# Reading an interface through substitutions: a nanobody against UPF0235 protein AW11_00417

The target is UPF0235 protein AW11_00417, a bacterial protein.

Target sequence: MADWLHESGAALTLSVHVQPAAKRSEIVGLHGDALKVRLAAPAIDGRANAALIEFFAQRLGLAKSLIELKSGHQSRRKRLTLSGVSASSLRRLLGQ

The starting binder is a nanobody, numbered here sequentially along its chain.

Starting binder sequence: EVQLVESGGGLVQAGGSLRLSCVASGITISSDSMAWYRQPPGNERDWVATIAGSRTYYADSVKGRFTVSRDNAKNTLYLQMNSLEPEDTATYYCWDTDYQIWGQGTLVTVSS

Computed backbone of the complex, before any changes:
Amino acid sequence: MADWLHESGAALTLSVHVQPAAKRSEIVGLHGDALKVRLAAPAIDGRANAALIEFFAQRLGLAKSLIELKSGHQSRRKRLTLSGVSASSLRRLLGQ
Amino acid sequence: EVQLVESGGGLVQAGGSLRLSCVASGITISSDSMAWYRQPPGNERDWVATIAGSRTYYADSVKGRFTVSRDNAKNTLYLQMNSLEPEDTATYYCWDTDYQIWGQGTLVTVSS
């Protein structure tokens, strides 16, 4: 079964599918093997990337600098790397 | 109940040092991701440092001057602050990422 969370050594990678132009940023389930996120940003661009990082930082209580966009800068399908949190805590906190 | 209580703040001259403590009760913090944040007067709360397992992470503004650590036997998180600058003036808060709880804060004032 494909999974939205991948562990590689000390790094955790989230696969995310972004729907822009939402009123509120929220996790709304899965899109294939990715977390489906409605994002309060007008388009898929650098502002959307920053908004996505901010969303997860606030949702997890992590500093933004511990969250890095790894791929998908111009794509709805994005991968983020996270530091300073365990996989088990991440699954619990994101609740999906 | 579950609490994080910070202490060790105070008034210090620029260039000085302080060590902050955050004592946890009602939870065990030994394996948690723990962090320090600070809120300068009239400003937003800014991240300072995180400890998770054996790894530590620092904001650029404090790197090389501050050290985060913990003593599991005392269930306590520490922040050693050296070479303090007036810009370090803030209320410092302890944060447990796993339990999603804040401490009450301890005020650090750095005078020039």

Every structure and every binding outcome below was computed from predicted models; nothing was measured in a laboratory.

## Threonine 50 to serine

With the starting design as the running best, threonine 50 to serine was predicted to raise affinity for the target. Residue 50 sits in the binder's second CDR loop, where Thr50 had packed against the target's Leu66. Ser50 made only light contact with Leu66 and Gly84. The binder's Ser33 gained hydrogen bonds to the target's Ser86 and packing on Val85, but lost its bond to the backbone of Gly84. One inference is that the smaller side chain let neighboring residues settle differently. Ser50 was carried forward.

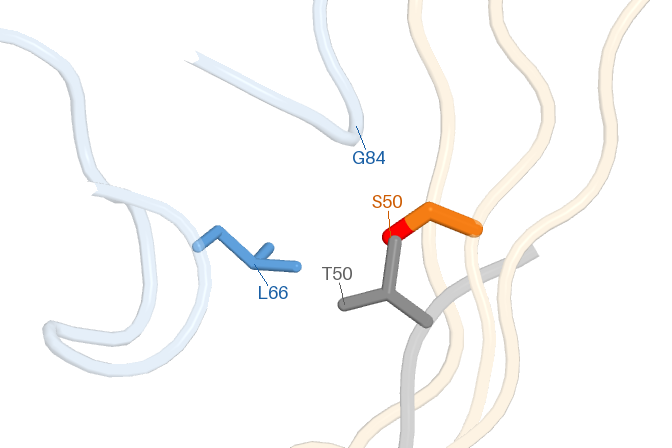
Threonine 50 to serine, with the old side chain in gray, the new one in orange, and the target's Leu66 and Gly84 in blue. These views use one predicted model apiece and draw its polar contacts as dashes; the text follows the consensus of the predictions, so the two can differ.

## Serine 31 to glycine with aspartate 98 to tyrosine

The mutant carrying serine 31 to glycine and aspartate 98 to tyrosine was predicted to bind the target far less avidly than the running best. Ser31, in the first CDR loop, had only grazed the target's Ser89 and Arg92. Asp98, in the third, had hydrogen bonded to Ser89 and formed a salt bridge with Arg92. The model could not place this mutant with confidence, so its new contacts are unknown. Tyrosine carries no negative charge to pair with Arg92, a likely part of the loss, though the two substitutions were not separated. The running best was unchanged.

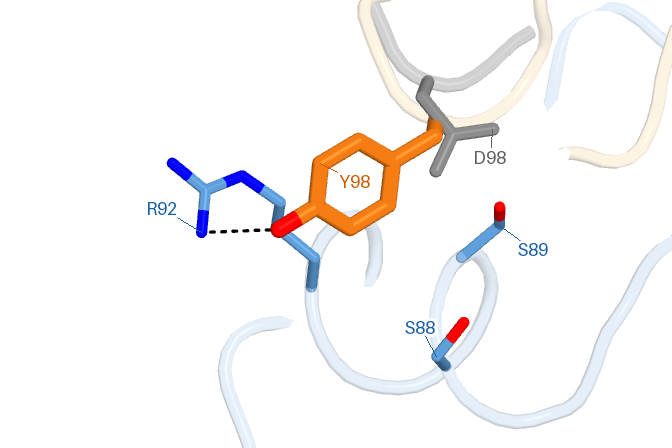
Aspartate 98 to tyrosine, with the target's Ser88, Ser89 and Arg92.

## Serine 33 to valine with glutamine 100 to lysine

Together, serine 33 to valine and glutamine 100 to lysine were predicted to be strongly unfavorable for binding. Ser33, in the first CDR loop, had hydrogen bonded to the target's Ser86 and Ser89 and packed on Val85. Gln100, in the third, had hydrogen bonded to the backbone of Leu60 and packed on Leu93. No reliable placement emerged for the mutant. Valine's side chain cannot form hydrogen bonds, which may have contributed, but the pair leaves the blame undivided. Neither substitution was kept.

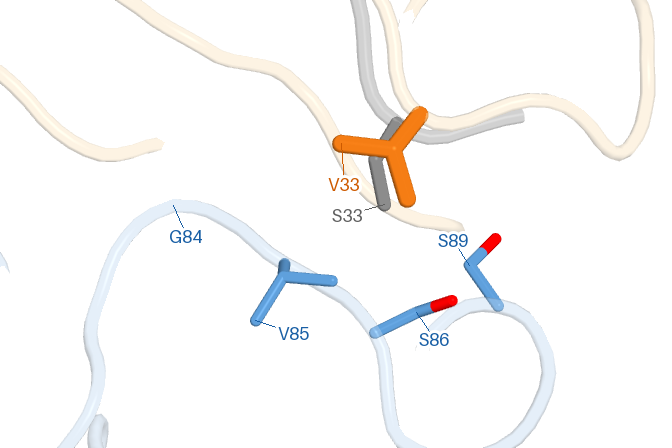
Serine 33 to valine, with the target's Gly84, Val85, Ser86 and Ser89.

## Threonine 97 to asparagine

Against the running best, threonine 97 to asparagine was predicted to lower affinity for the target by a large margin. Thr97 lies in the third CDR loop and had made only light contact with the target's Leu60, Val85 and Leu93. The mutant's position on the target could not be modeled confidently. Contacts as slight as these do not explain so large a fall, and the cause remains open. Thr97 stayed in the running best.

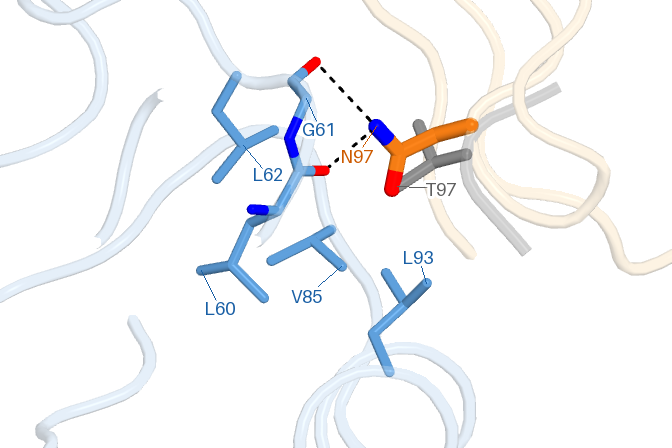
Threonine 97 to asparagine, with the target's Leu60, Gly61, Leu62, Val85 and Leu93.

## Alanine 52 to leucine with glycine 53 to aspartate

The mutant with alanine 52 to leucine and glycine 53 to aspartate was predicted to bind the target more avidly than the running best. Both residues sit in the second CDR loop. Ala52 had packed on the target's Gly84, Val85 and Ser86; Leu52 packed on Gly84 and Val85. Gly53 had brushed Ser86, while Asp53 made no steady contact.

Elsewhere, Ser33 exchanged its contacts with Val85 and Ser86 for a hydrogen bond to the backbone of Gly84. Tyr57 packed on Leu66, and the backbone of Asp98 hydrogen bonded to Arg92. Leucine's larger nonpolar surface plausibly suits Val85, but the credit cannot be assigned to either substitution alone. Both were carried forward.

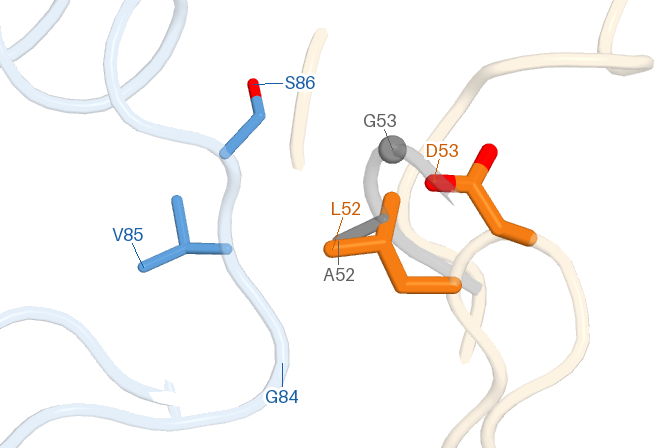
Alanine 52 to leucine and glycine 53 to aspartate, with the target's Gly84, Val85 and Ser86.

## Leucine 52 to asparagine with glutamine 100 to asparagine

Leucine 52 to asparagine, combined with glutamine 100 to asparagine, was predicted to be strongly unfavorable for binding. Leu52 had packed on the target's Gly84 and Val85, while Gln100 had hydrogen bonded to the backbone of Leu60 and packed on Leu93. The mutant had no dependable modeled placement. Asparagine is polar, so it probably offers Val85 a poorer partner than leucine does. How much each position contributed is unknown, and the running best stood.

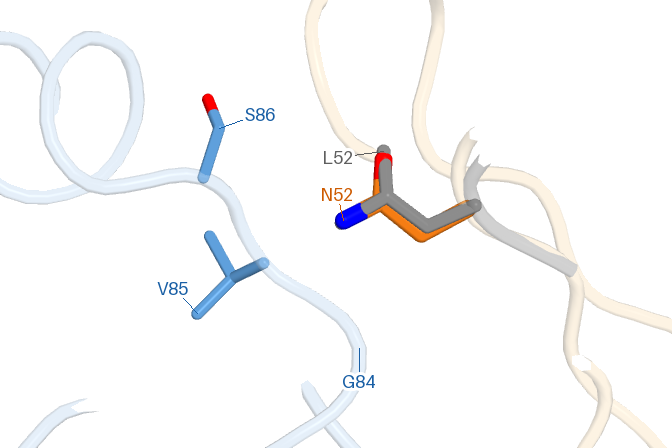
Leucine 52 to asparagine, with the mutant laid onto the earlier design's pose, and the target's Gly84, Val85 and Ser86.

## Serine 33 to threonine

With the running best as the baseline, serine 33 to threonine was predicted to lower affinity for the target sharply. Ser33 had hydrogen bonded to the backbone of the target's Gly84. Thr33 lost that bond and kept only faint contact with Gly84, Val85 and Ser86. Threonine retains a hydroxyl but adds a methyl group, and that extra bulk may be poorly tolerated here. Since this substitution was made alone, the predicted loss belongs to it. Ser33 was retained.

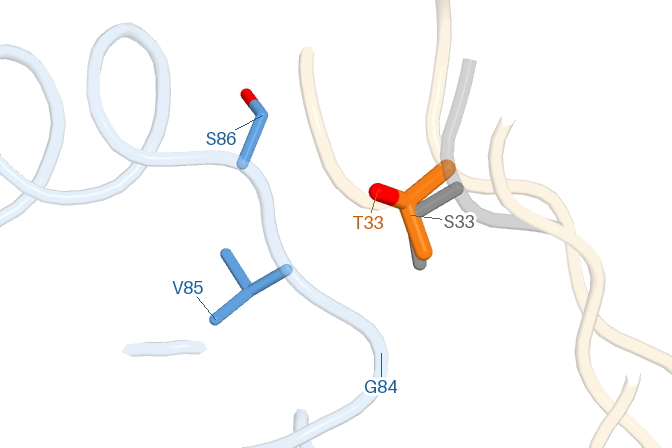
Serine 33 to threonine, with the target's Gly84, Val85 and Ser86.

## Tyrosine 57 to arginine with threonine 97 to isoleucine

The mutant bearing tyrosine 57 to arginine and threonine 97 to isoleucine was predicted to bind the target far less avidly than the running best. Tyr57, in the second CDR loop, had packed on the target's Leu66, Ser83 and Gly84. Arg57 packed only on Gly84, with a hydrogen bond to its backbone. Ile97 packed on Leu60, Gly61 and Leu93, which Thr97 had merely grazed.

The whole pose shifted. Ser33 lost its bond to Gly84, Trp47 its packing on Leu66, and Leu52 its packing on Gly84; new hydrogen bonds to Arg92 and the backbone of Gly61 appeared. Arginine lacks tyrosine's aromatic ring, which may explain the lost packing on Leu66. The effects of the two substitutions remain entangled, and neither was adopted.

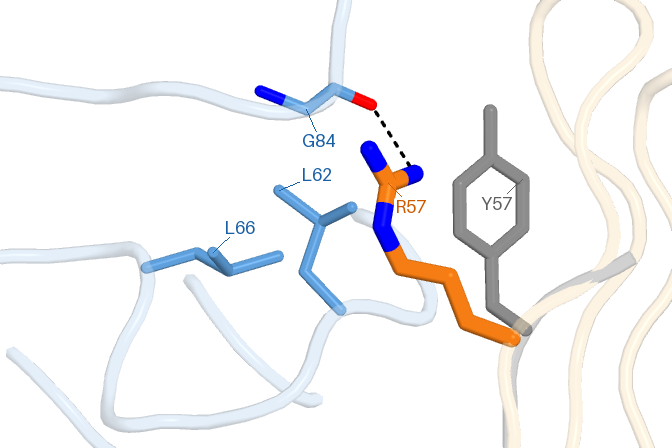
Tyrosine 57 to arginine, with the old binder laid onto the new pose, and the target's Leu62, Leu66 and Gly84.

## Serine 33 to threonine with tyrosine 57 to phenylalanine

Serine 33 to threonine plus tyrosine 57 to phenylalanine was predicted to be strongly unfavorable for binding. Ser33 had bonded to the backbone of the target's Gly84, and Tyr57 had packed on Leu66, Ser83 and Gly84. The mutant's pose could not be modeled with confidence. Threonine at 33 had already been predicted to cause a large loss by itself, so this result says little about phenylalanine, which keeps the ring but drops the hydroxyl. The running best did not change.

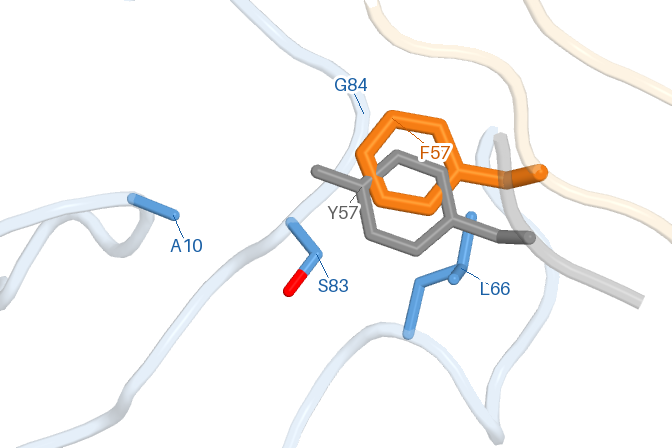
Tyrosine 57 to phenylalanine, with the target's Ala10, Leu66, Ser83 and Gly84.

## Threonine 97 to serine with aspartate 98 to glutamate

Relative to the running best, threonine 97 to serine with aspartate 98 to glutamate was predicted to lower affinity for the target greatly. Asp98 had hydrogen bonded to the target's Ser89 and formed a salt bridge with Arg92. Glu98 lost both, keeping only the hydrogen bond from its own backbone to Arg92. Ser97 touched Arg92 and Leu93 lightly, and the binder's Tyr37 gained a hydrogen bond to the backbone of Gly61. Glutamate has the same charge as aspartate but is longer, so side-chain length probably matters here. Serine 97 may also have contributed. Both original residues stayed.

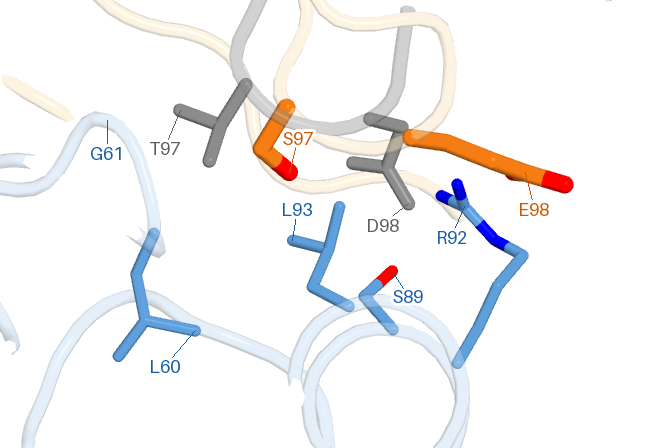
Aspartate 98 to glutamate and threonine 97 to serine, with the target's Leu60, Gly61, Ser89, Arg92 and Leu93.

## Arginine 55 to glycine with glutamine 100 to leucine

The mutant combining arginine 55 to glycine and glutamine 100 to leucine was predicted to bind the target far less avidly than the running best. Arg55, in the second CDR loop, had packed on the target's Ala10. Gln100 had hydrogen bonded to the backbone of Leu60 and packed on Leu93. The model gave no trustworthy placement. Glycine has no side chain to cover Ala10, and leucine cannot replace glutamine's hydrogen bond; either could have hurt. The running best was left as it was.

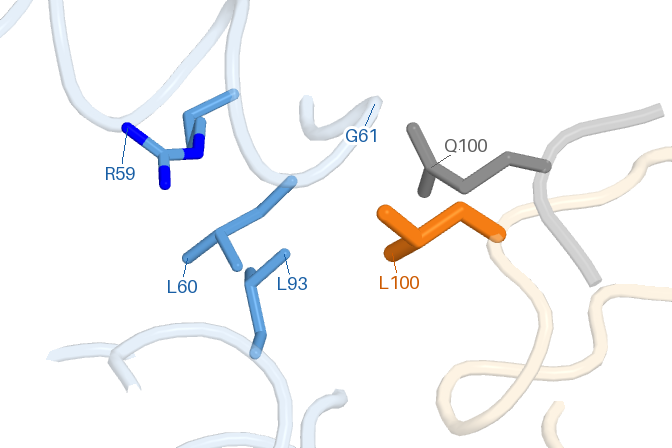
Glutamine 100 to leucine, with the target's Arg59, Leu60, Gly61 and Leu93.

## Serine 50 to methionine

Serine 50 to methionine was predicted to be strongly unfavorable for binding. Ser50 had made only light contact with the target's Leu66, and the mutant could not be placed confidently. Methionine is nonpolar, which might seem to suit Leu66, but it is also much longer than serine. A plausible reading is that this spot lacks room for it. Made alone, the substitution carries the predicted loss itself, and Ser50 remained.

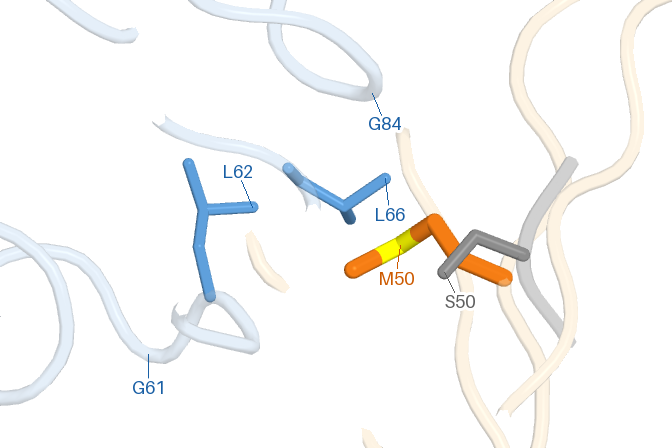
Serine 50 to methionine, with the target's Gly61, Leu62, Leu66 and Gly84.

## Aspartate 98 to glutamine with glutamine 100 to leucine

Measured against the running best, aspartate 98 to glutamine and glutamine 100 to leucine were together predicted to lower affinity for the target severely. Asp98 had held Ser89 by a hydrogen bond and Arg92 by a salt bridge. Gln100 had hydrogen bonded to the backbone of the target's Leu60 and packed on Leu93. The mutant's new contacts could not be established. Glutamine is uncharged and cannot form the salt bridge, a probable cost, but the shares of the two positions are unresolved. Neither substitution went forward.

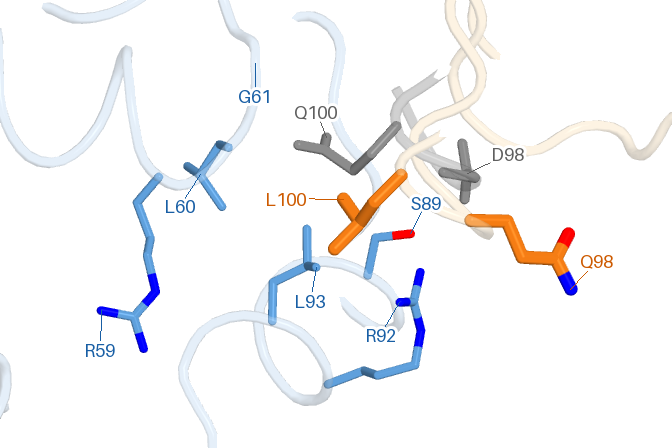
Aspartate 98 to glutamine and glutamine 100 to leucine, with the target's Arg59, Leu60, Gly61, Ser89, Arg92 and Leu93.

## Tyrosine 57 to histidine with glutamine 100 to methionine

The mutant with tyrosine 57 to histidine and glutamine 100 to methionine was predicted to bind the target far less avidly than the running best. Tyr57 had packed on the target's Leu66, Ser83 and Gly84; Gln100 had bonded to the backbone of Leu60 and packed on Leu93. Again, no confident placement was available. Histidine's ring is smaller and more polar than tyrosine's, perhaps a weaker match for Leu66, but this pair cannot test that separately. Tyr57 and Gln100 were retained.

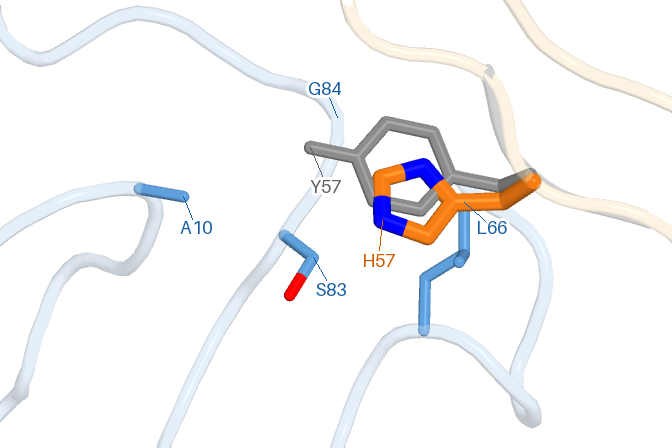
Tyrosine 57 to histidine, with the mutant laid onto the earlier design's pose, and the target's Ala10, Leu66, Ser83 and Gly84.

## Serine 50 to threonine with arginine 55 to tyrosine

Serine 50 to threonine, made together with arginine 55 to tyrosine, was predicted to be favorable for binding. Thr50 packed on the target's Leu66, which Ser50 had only grazed. Tyr55 packed on Ala10, as Arg55 had. Threonine's added methyl group probably accounts for the fuller contact with Leu66. Yet serine had been favored over threonine in the starting design, so the preference at 50 may depend on its surroundings, and the gain cannot be divided between the two substitutions. Both entered the running best.

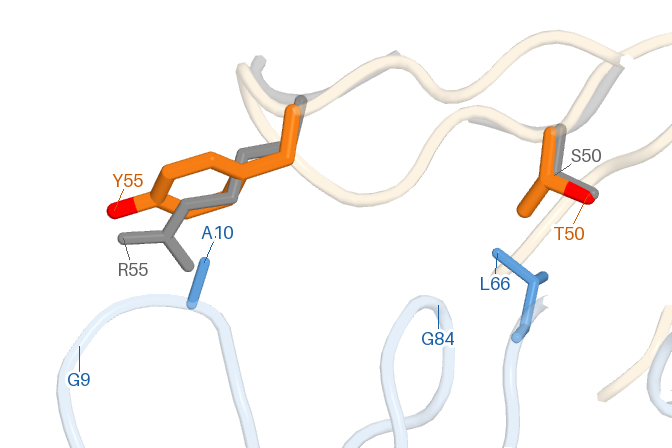
Arginine 55 to tyrosine and serine 50 to threonine, with the target's Gly9, Ala10, Leu66 and Gly84.

## Glutamine 100 to methionine

With the running best as the baseline, glutamine 100 to methionine was predicted to lower affinity for the target by a wide margin. Gln100 had hydrogen bonded to the backbone of the target's Leu60 and packed on Leu93. Met100 kept the packing but lost the bond. Methionine lacks glutamine's amide group, so the missing hydrogen bond is the likeliest reason. This substitution stood alone, and Gln100 was kept.

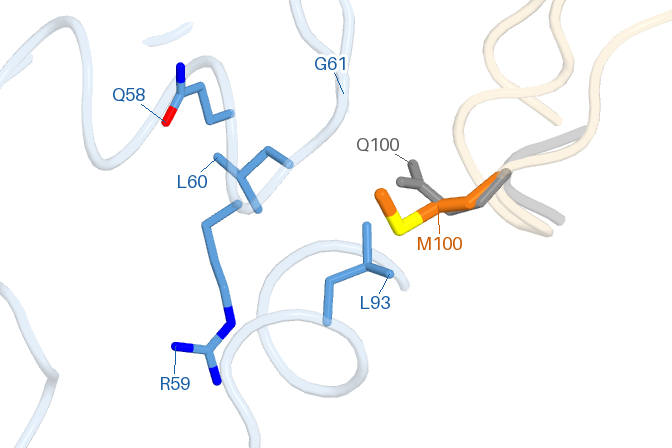
Glutamine 100 to methionine, with the target's Gln58, Arg59, Leu60, Gly61 and Leu93.

## The overall best design

The overall best was the mutant that introduced Thr50 and Tyr55. It differed from the starting binder by leucine 52, aspartate 53 and tyrosine 55, with residue 50 back to threonine, and was predicted to bind far better than the start.

Final binder sequence: EVQLVESGGGLVQAGGSLRLSCVASGITISSDSMAWYRQPPGNERDWVATILDSYTYYADSVKGRFTVSRDNAKNTLYLQMNSLEPEDTATYYCWDTDYQIWGQGTLVTVSS

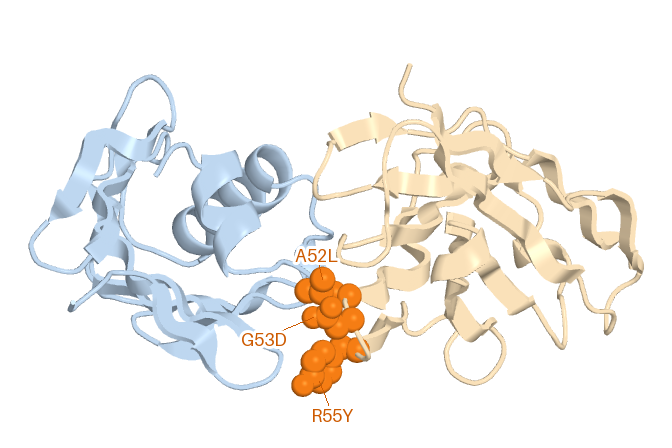
The whole final complex, with the target in pale blue, the binder in pale orange, and the side chains that differ from the start as orange spheres.

## What this target wants from a binder

The predictions favor a small serine at 33, hydrogen bonded near the target's Gly84 to Ser86; threonine alone was predicted to be costly. They also favor glutamine at 100, which combines a hydrogen bond to the backbone of Leu60 with packing on Leu93. Methionine alone kept only the packing and fared far worse.

At 98, aspartate appears to suit Ser89 and Arg92 through both its charge and its length. Tyrosine, glutamine and glutamate all accompanied large predicted losses, but always beside another substitution. Tyrosine at 57 is likewise favored for packing near Leu66, with its replacements never tested alone.

In the second CDR loop, position 50 favors a small side chain: serine and threonine each did well in different settings, while methionine did not. Leucine at 52 offers nonpolar contact to Gly84 and Val85, and tyrosine at 55 covers Ala10, though both arrived with partners. Aspartate at 53 made no steady contact, so its value is unclear.

Threonine 97 is best left alone, even though its light contacts do not explain why. Trp47, packed on the target's Ala63 and Leu66, and Trp95, bonded to the backbone of Gly61, were never varied; their contacts argue for caution, not certainty. Above all, the predictions advise against trading a hydrogen bond for greasy bulk at 100, or adding bulk at 33 and 50.